# Redesigning a nanobody against a Paenibacillus carrier domain-containing protein

The starting design was a 122-residue nanobody (VHH), modelled with all three CDR loops against the helices and connecting loops of a carrier domain-containing protein from Paenibacillus. All structures and outcomes described here are computed predictions, untested by experiment.

Target sequence, possibly one domain of the protein: MLYLNEQVIEETVKNYVKEFDRTTNLLGVTSVRNIIYILTDLENELGFQINDSFVREIKDLTVEKLIEVIPKHLK

Starting design: EVQLVESGGGLVQPGRSLTLSCAASGFTSVLGIMGWYRQAPGKQRELVAAILAENTYSADSVKGRFTISRDNAKNSIYLQMNSLRPEDTALYYCALYEPPRSGEGPGPEQYWGQGTQVTVSS

The two are predicted to dock like this:
Amino acid sequence: MLYLNEQVIEETVKNYVKEFDRTTNLLGVTSVRNIIYILTDLENELGFQINDSFVREIKDLTVEKLIEVIPKHLK
Amino acid sequence: EVQLVESGGGLVQPGRSLTLSCAASGFTSVLGIMGWYRQAPGKQRELVAAILAENTYSADSVKGRFTISRDNAKNSIYLQMNSLRPEDTALYYCALYEPPRSGEGPGPEQYWGQGTQVTVSS
Repeated sequence: MLYLNEQVIEETVKNYVKEFDRTTNLLGVTSVRNIIYILTDLENELGFQINDSFVREIKDLTVEKLIEVIPKHLK
Repeated sequence: EVQLVESGGGLVQPGRSLTLSCAASGFTSVLGIMGWYRQAPGKQRELVAAILAENTYSADSVKGRFTISRDNAKNSIYLQMNSLRPEDTALYYCALYEPPRSGEGPGPEQYWGQGTQVTVSS
């Protein structure tokens, strides 16, 4: 059980977004540039691969969806 | 070598609709976020809508009226603009944002098209 990944995901988002909950659409609360930084920081920190499969599973760009989907793409 | 080509702008009456198109080429990252920005005279350029895969966002000022979509086969995005108002008059730009290759450079790169004019007037 990797609730540590949940903490890493939330902390990474907090580096770029001051106010959110797990259901907040991140595209609506920060710049497009920051979204790229969030995703690449998570890729590096958690060691998963961002590919077409991953991007297609993220139907809503939220912390909740990231927590759900990222573990499926760990290296 | 990223190229973004907008089309679909024009002069329309209030309450009418337009569809903007943007064809993209030369980008390679699945992290490419595409969007529409607009700049009215005397104002700063503002984000209107953005899309990453199936994730979409629209600014509050256009929510419910403008819809962004993507056609992956044509490598294009669209902005469907309904119920147009005079305050929507602006130069509309397509943009692409993606990380630099191999982590080099000052950070994510942003590319812009030349813009397409939308004028909403009686």

Residues are numbered sequentially along each chain, without an antibody numbering scheme. In CDR1, Val30 and Leu31 lay against target Ile50 and nearby residues, while binder Ile33 met a hydrophobic helical patch of target Val32, Ile35 and Ile36. CDR2 followed the target from Val55 to Leu61 and also reached Asn25, Leu27 and Gly28, with a salt bridge joining binder Glu54 to target Lys59. In CDR3, Tyr97, Pro99 and Pro108 together covered target Val32, Arg33, Ile36 and Tyr37. Each trial altered the current lead, the best design to that point, and was compared with it.

Trial 1. With Asn55Arg in place in CDR2, predicted binding was weaker than for the starting design. The asparagine had hydrogen-bonded to the backbone of target Ile58 and rested against Asp60 and Leu61. The variant could not be placed reliably, so poor accommodation of the long arginine was only a possible explanation. The starting design remained the current lead.

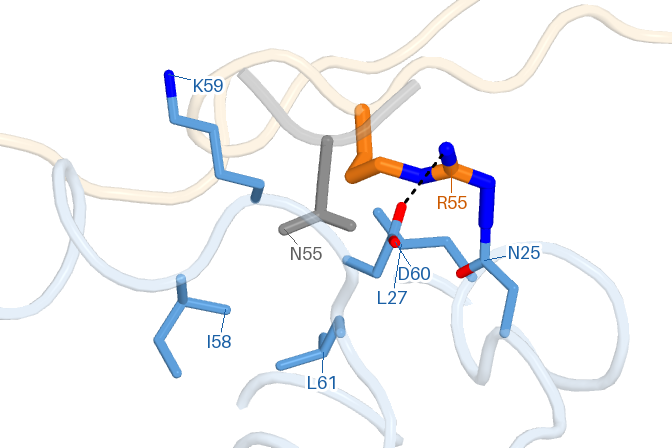
Asn55Arg, with the old side chain in gray, the new one in orange and target residues, including Ile58, Asp60 and Leu61, in blue. Throughout, dashed lines are the polar contacts of just the one model drawn; a bond that most other predictions lack is treated as absent in the text.

Trial 2. With Pro108Val in CDR3, the binder was predicted to hold the target more tightly. Valine kept proline's contacts with target Arg33, Ile36 and Tyr37 and added a hydrogen bond from its backbone to Arg33. Binder Gln110 also bonded to that arginine, and binder Ile33 reached target Leu27. Removing the proline ring may have let the loop settle against the helix while remaining hydrophobic. The replacement was kept.

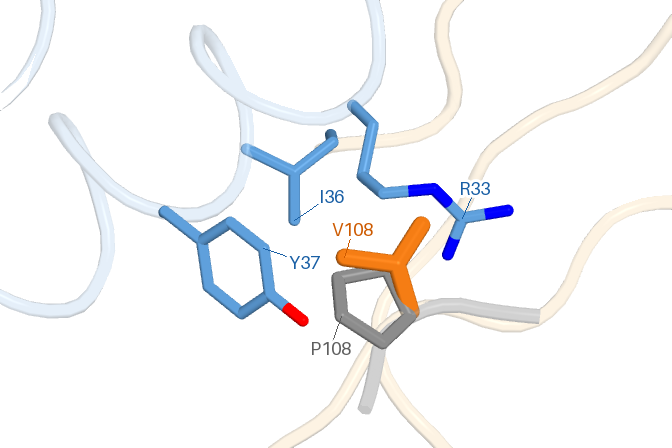
Pro108Val beside target Arg33, Ile36 and Tyr37.

Trial 3. With Ile33Met in place in CDR1, computed binding fell sharply. Isoleucine had sat among target Leu27, Val32, Ile35 and Ile36, whereas the variant gave no dependable structure of the complex. Since methionine is also hydrophobic, but longer and more flexible, this patch probably selected for shape as well as chemistry. Isoleucine stayed.

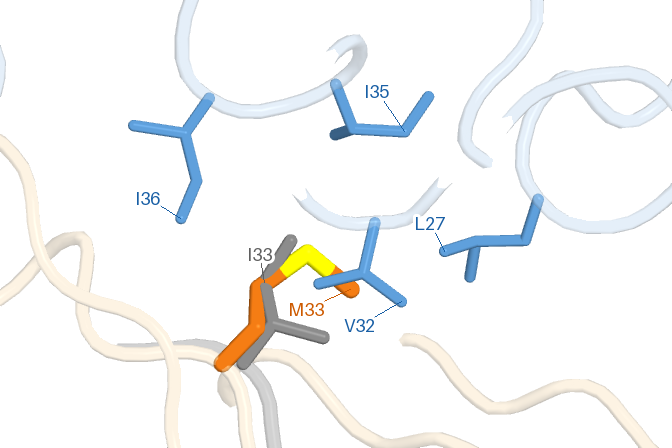
Ile33Met among target Leu27, Val32, Ile35 and Ile36.

Trial 4. The CDR1 variant Val30Ala was predicted to roughly preserve affinity. Valine had touched target Ile50, Asn51, Asp52 and Val55, of which alanine retained only Asn51 and Asp52. The lost hydrophobic contacts apparently contributed little, but giving them up brought no advantage, and the current lead stood.

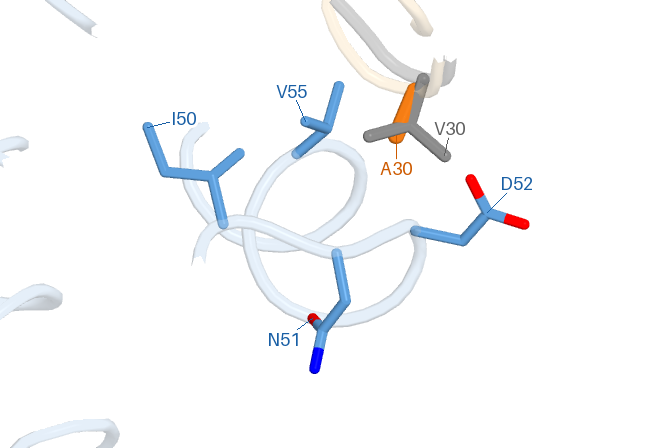
Val30Ala beside target Ile50, Asn51, Asp52 and Val55.

Trial 5. With Leu52Gly and Glu54Ile in CDR2 and Val108Thr in CDR3, modelled binding was far weaker than for the current lead. In that lead, binder Leu52 only grazed target Leu39, Val55 and Leu61, and binder Glu54 scarcely met target Lys59, while binder Val108 lay against target Arg33, Ile36 and Tyr37. The variant's placement was uncertain. Glycine may have loosened CDR2, or threonine's hydroxyl may have suited the helix face poorly, but the effects could not be separated. All three were discarded.

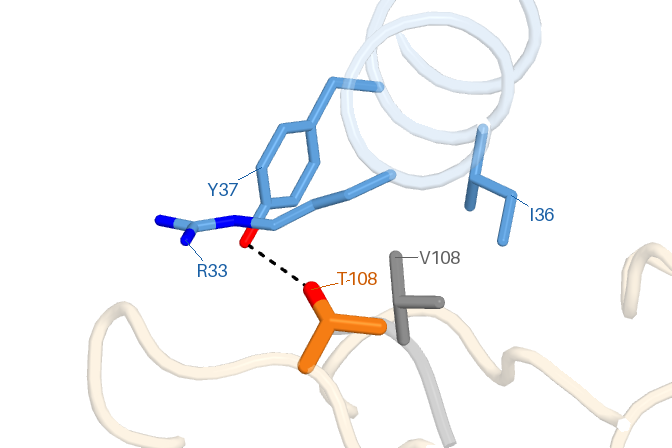
Val108Thr beside target Arg33, Ile36 and Tyr37.

Trial 6. With Ile33Lys, the binder was expected to bind much less tightly. No trustworthy arrangement emerged to replace isoleucine's packing against target Leu27, Val32, Ile35 and Ile36. Lysine shares methionine's long reach and adds a charge, which would probably be costly to bury among these nonpolar groups. The replacement was rejected.

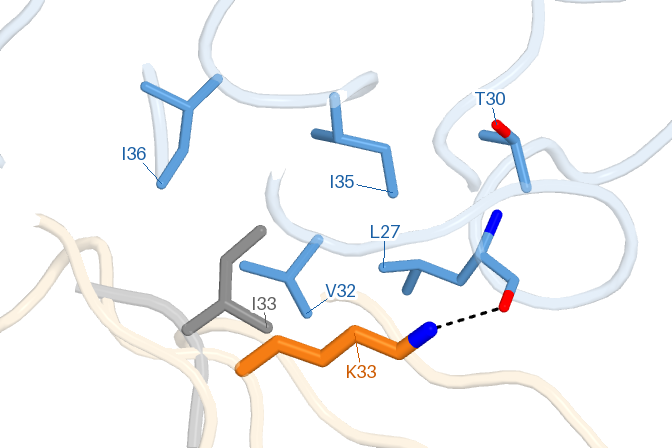
Ile33Lys among target Leu27, Thr30, Val32, Ile35 and Ile36.

Trial 7. With Leu31Val, Thr56Leu and Gln110Trp in place, one in each CDR, predicted binding dropped steeply. The leucine had contacted target Leu39 and Ile50, the threonine's backbone had bonded to target Asn25, and the glutamine had bonded to target Arg33. The new contacts could not be established. Valine's shorter reach or tryptophan's bulk might have contributed, although no single replacement could be blamed. None was carried forward.

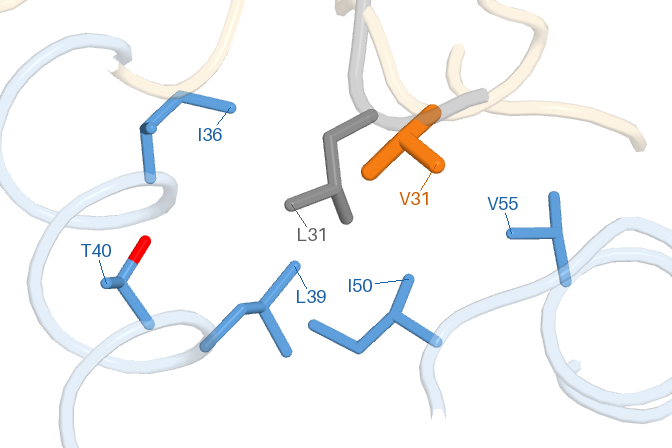
Leu31Val near target Ile36, Leu39, Thr40, Ile50 and Val55.

Trial 8. Variant Asn55Glu was predicted to lower affinity greatly. In the current lead, the asparagine lay against target Leu27, Lys59, Asp60 and Leu61, but with glutamate the binder found no convincing position. A longer side chain again fared poorly here, and repulsion from target Asp60 may explain why this loss was so large. Glutamate was not adopted.

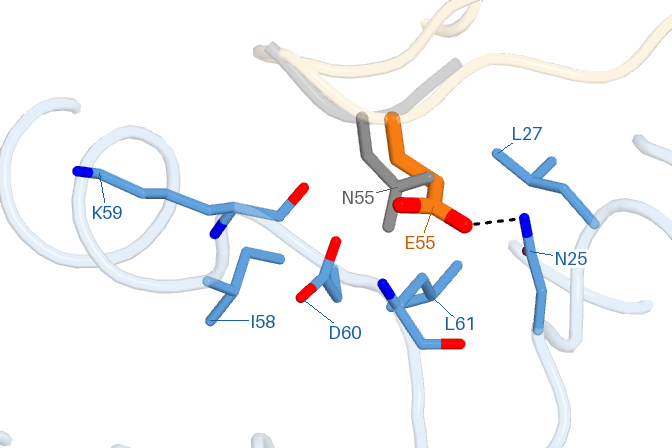
Asn55Glu near target Leu27, Lys59, Asp60 and Leu61.

Trial 9. With Asn55Ala in place, computed binding was stronger than for the current lead. Alanine kept the contact with target Asp60 and gave up those with Leu27, Lys59 and Leu61, while neighbouring binder Glu54 regained its packing and salt bridge with target Lys59. A small side chain apparently allowed CDR2 as a whole to sit better, even though it touched less of the target itself. This variant became the current lead.

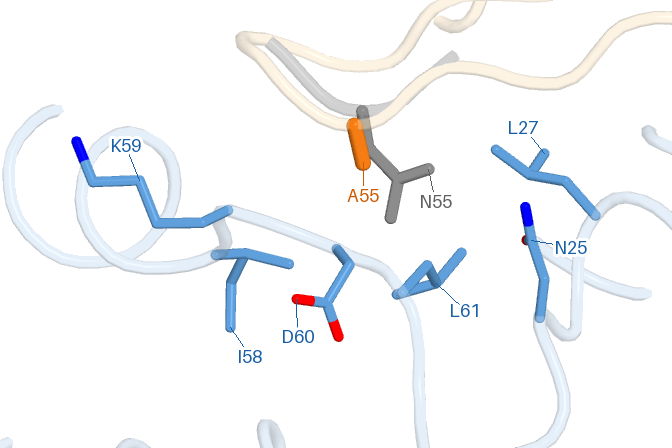
Asn55Ala near target Leu27, Lys59, Asp60 and Leu61.

Trial 10. With Glu54Gln and Thr56Val in CDR2 and Pro106Thr in CDR3, the modelled binder appeared to bind less tightly. Glutamine still touched target Lys59 but exchanged the salt bridge for a hydrogen bond to the backbone of target Arg56. Valine preserved the bond from the binder backbone to target Asn25, and position 106 had no lasting contact before or after. Elsewhere, binder Pro99 lost target Thr40. The decline could not be assigned to one replacement, and the set was dropped.

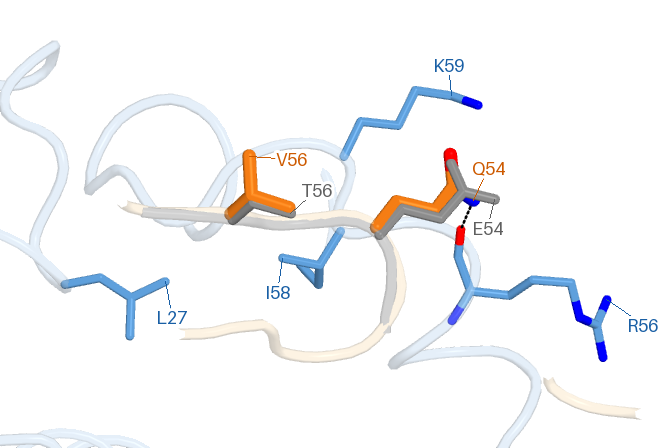
Glu54Gln and Thr56Val with target Leu27, Arg56, Ile58 and Lys59.

Trial 11. With Ala53Asn in CDR2 and Tyr97Phe and Pro99Leu in CDR3, predicted binding rose. Where alanine had simply touched target Val55, asparagine packed against Val55 and Arg56 and hydrogen-bonded to the target backbone at Val55, Arg56 and Ile58. Phenylalanine kept target Val32 and traded Arg33 for Ile36, while leucine kept target Ile36 and traded Thr40 for Ile50. Several CDR1 contacts shifted too. The new hydrogen bonds, the more hydrophobic CDR3 packing or both could have helped, and all three replacements were carried forward together.

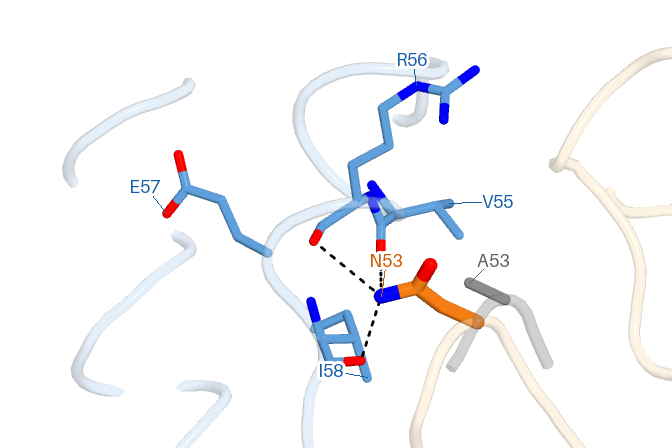
Ala53Asn beside target Val55, Arg56, Glu57 and Ile58.

Trial 12. Variant Pro106Val was computed to leave affinity about unchanged. Neither side chain made a persistent contact from this CDR3 position, which may explain the tolerance. Binder Leu99 gained a contact with target Leu39 without evident benefit, and proline was retained.

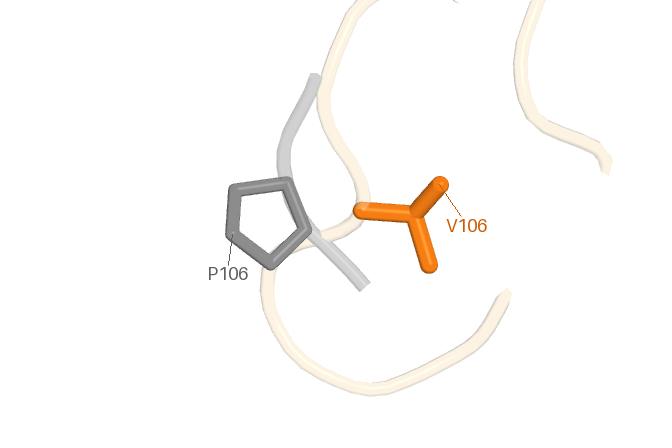
Pro106Val, with no target residue close enough to be drawn.

Trial 13. With Pro100Val in place in CDR3, predicted binding was stronger than for the current lead. Proline had touched target Thr40, yet valine had no regular partner. In CDR1, Val30 moved from target Asp52, Val55 and Arg56 to Ile50 and Asn51, and binder Leu31 gained target Ile36. The valine's own contacts did not explain the improvement, which may have arisen indirectly from a change in loop shape. The replacement joined the current lead.

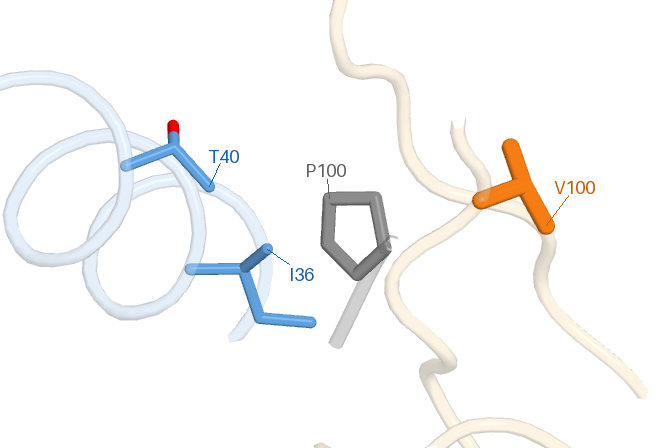
Pro100Val near target Ile36 and Thr40.

Trial 14. With Ile33Val, the binder was predicted to bind about as tightly as before. Valine held on to target Val32 and Ile36 but no longer reached Ile35. Set beside the methionine and lysine trials, this suggested that the patch preferred a compact, beta-branched hydrophobic residue and could spare a methyl group. The current lead kept isoleucine.

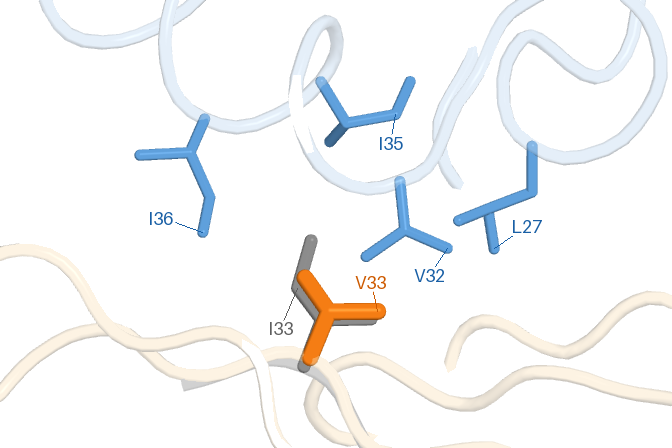
Ile33Val among target Leu27, Val32, Ile35 and Ile36.

Trial 15. With Ala55Asn in place, restoring the starting residue, modelled binding fell. Asparagine retained alanine's contacts with target Asp60 and Leu61 and added a hydrogen bond to Asn25. However, the backbone bond between binder Glu54 and target Ile58 disappeared, as did the packing of binder Ile33 on target Ile36 and of binder Asn53 on target Val55. As in trial 9, small size seemed to matter more here than an extra local interaction. Alanine stayed.

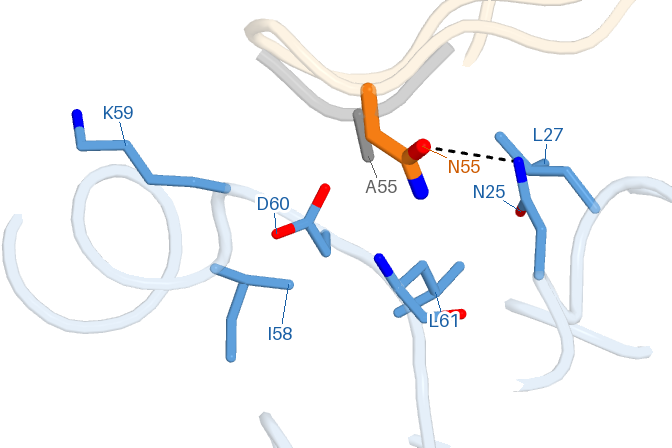
Ala55Asn near target Asn25, Ile58, Asp60 and Leu61.

Trial 16. The CDR2 variant Asn53Asp was predicted to be roughly neutral for affinity. Aspartate, which lacks the amide's donor group, lost the hydrogen bonds to the target backbone and touched only Arg56. Some other contacts also lapsed, but binder Ala50, Leu52 and Tyr57 gained target Leu27, Val55 and Asn25, respectively, perhaps in compensation. The current lead was unchanged.

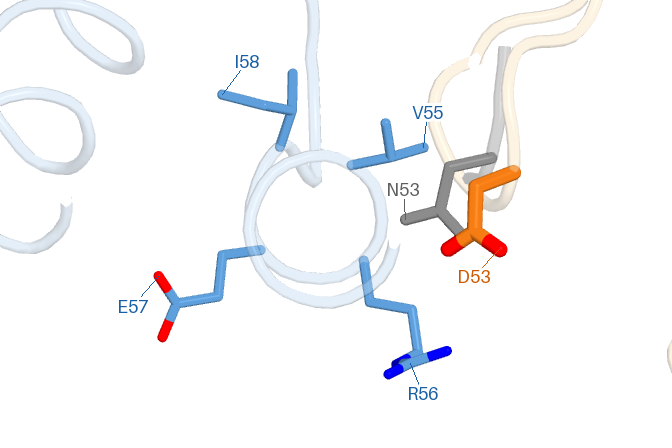
Asn53Asp beside target Val55, Arg56, Glu57 and Ile58.

Trial 17. With Asn53Val in place, computed binding was about the same as for the current lead. Valine rested on target Val55 without asparagine's hydrogen bonds. The surrounding contacts rearranged as they had with aspartate, and binder Glu54 also lost its salt bridge to target Lys59. Asparagine was retained, but its bonds appeared dispensable, a reason not to credit them alone for the gain in trial 11.

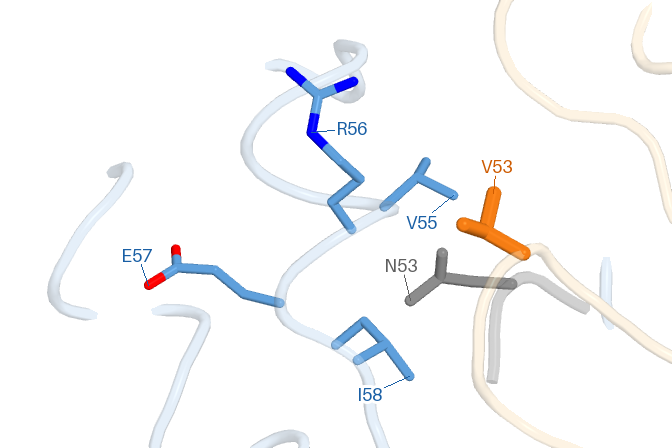
Asn53Val beside target Val55, Arg56, Glu57 and Ile58.

Trial 18. With Glu54Leu in CDR2, the binder was expected to bind about equally tightly. Leucine preserved the backbone-to-backbone hydrogen bond with target Ile58 and the packing against Lys59, losing only the salt bridge. The charge pair therefore seemed to add little, as is common when water competes for charged groups. Glutamate remained.

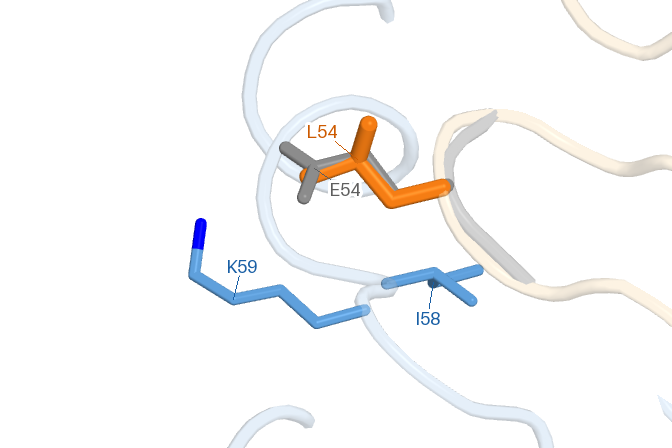
Glu54Leu beside target Ile58 and Lys59.

Trial 19. With Ser58Asn in place in CDR2, predicted binding stayed about level. Neither residue engaged the target consistently, so exchanging one small polar side chain for another presumably left the interface undisturbed. The replacement was not kept.

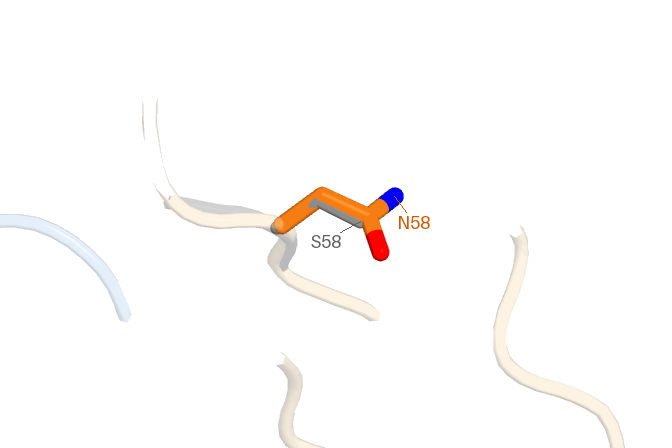
Ser58Asn, with no target residue near enough to be drawn.

The best design overall came from trial 13 and carried Ala53Asn, Asn55Ala, Tyr97Phe, Pro99Leu, Pro100Val and Pro108Val. It was predicted to bind far better than the starting design, and its interface was modelled with confidence.

Final design: EVQLVESGGGLVQPGRSLTLSCAASGFTSVLGIMGWYRQAPGKQRELVAAILNEATYSADSVKGRFTISRDNAKNSIYLQMNSLRPEDTALYYCALFELVRSGEGPGVEQYWGQGTQVTVSS

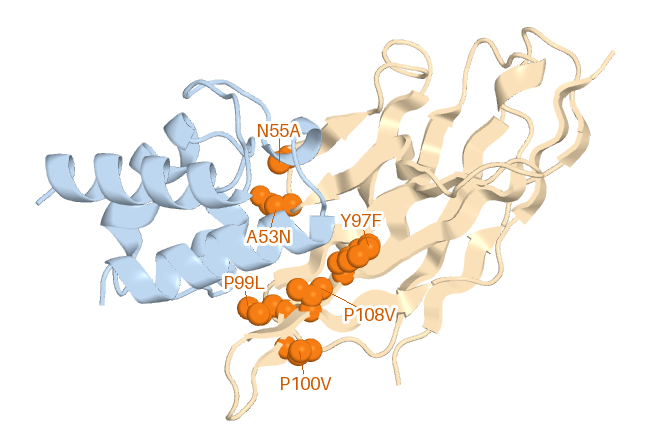
The whole final complex, with the target in pale blue, the binder in pale orange and the side chains that differ from the start as orange spheres.

Taken together, the predictions favored a binder that covered the target helix from Val32 to Thr40 with well-fitted hydrophobic side chains. Binder position 33 called for isoleucine or valine, accompanied in the best design by Leu31, Phe97, Leu99 and Val108. Valine was preferred to proline at binder positions 100 and 108, though not at 106. Polar contacts bordered this surface, from binder Gln110 to target Arg33 and from binder Arg101 to target Glu43, but neither was tested alone.

Along the target stretch from Val55 to Leu61, the predictions favored a small residue, alanine, at binder position 55, with the backbone of binder residue 54 bonded to target Ile58. The side chains at binder positions 30, 53 and 54 were more forgiving. The clearest choices to avoid were long or charged residues at binder position 33 and larger polar or charged ones, especially glutamate, at binder position 55.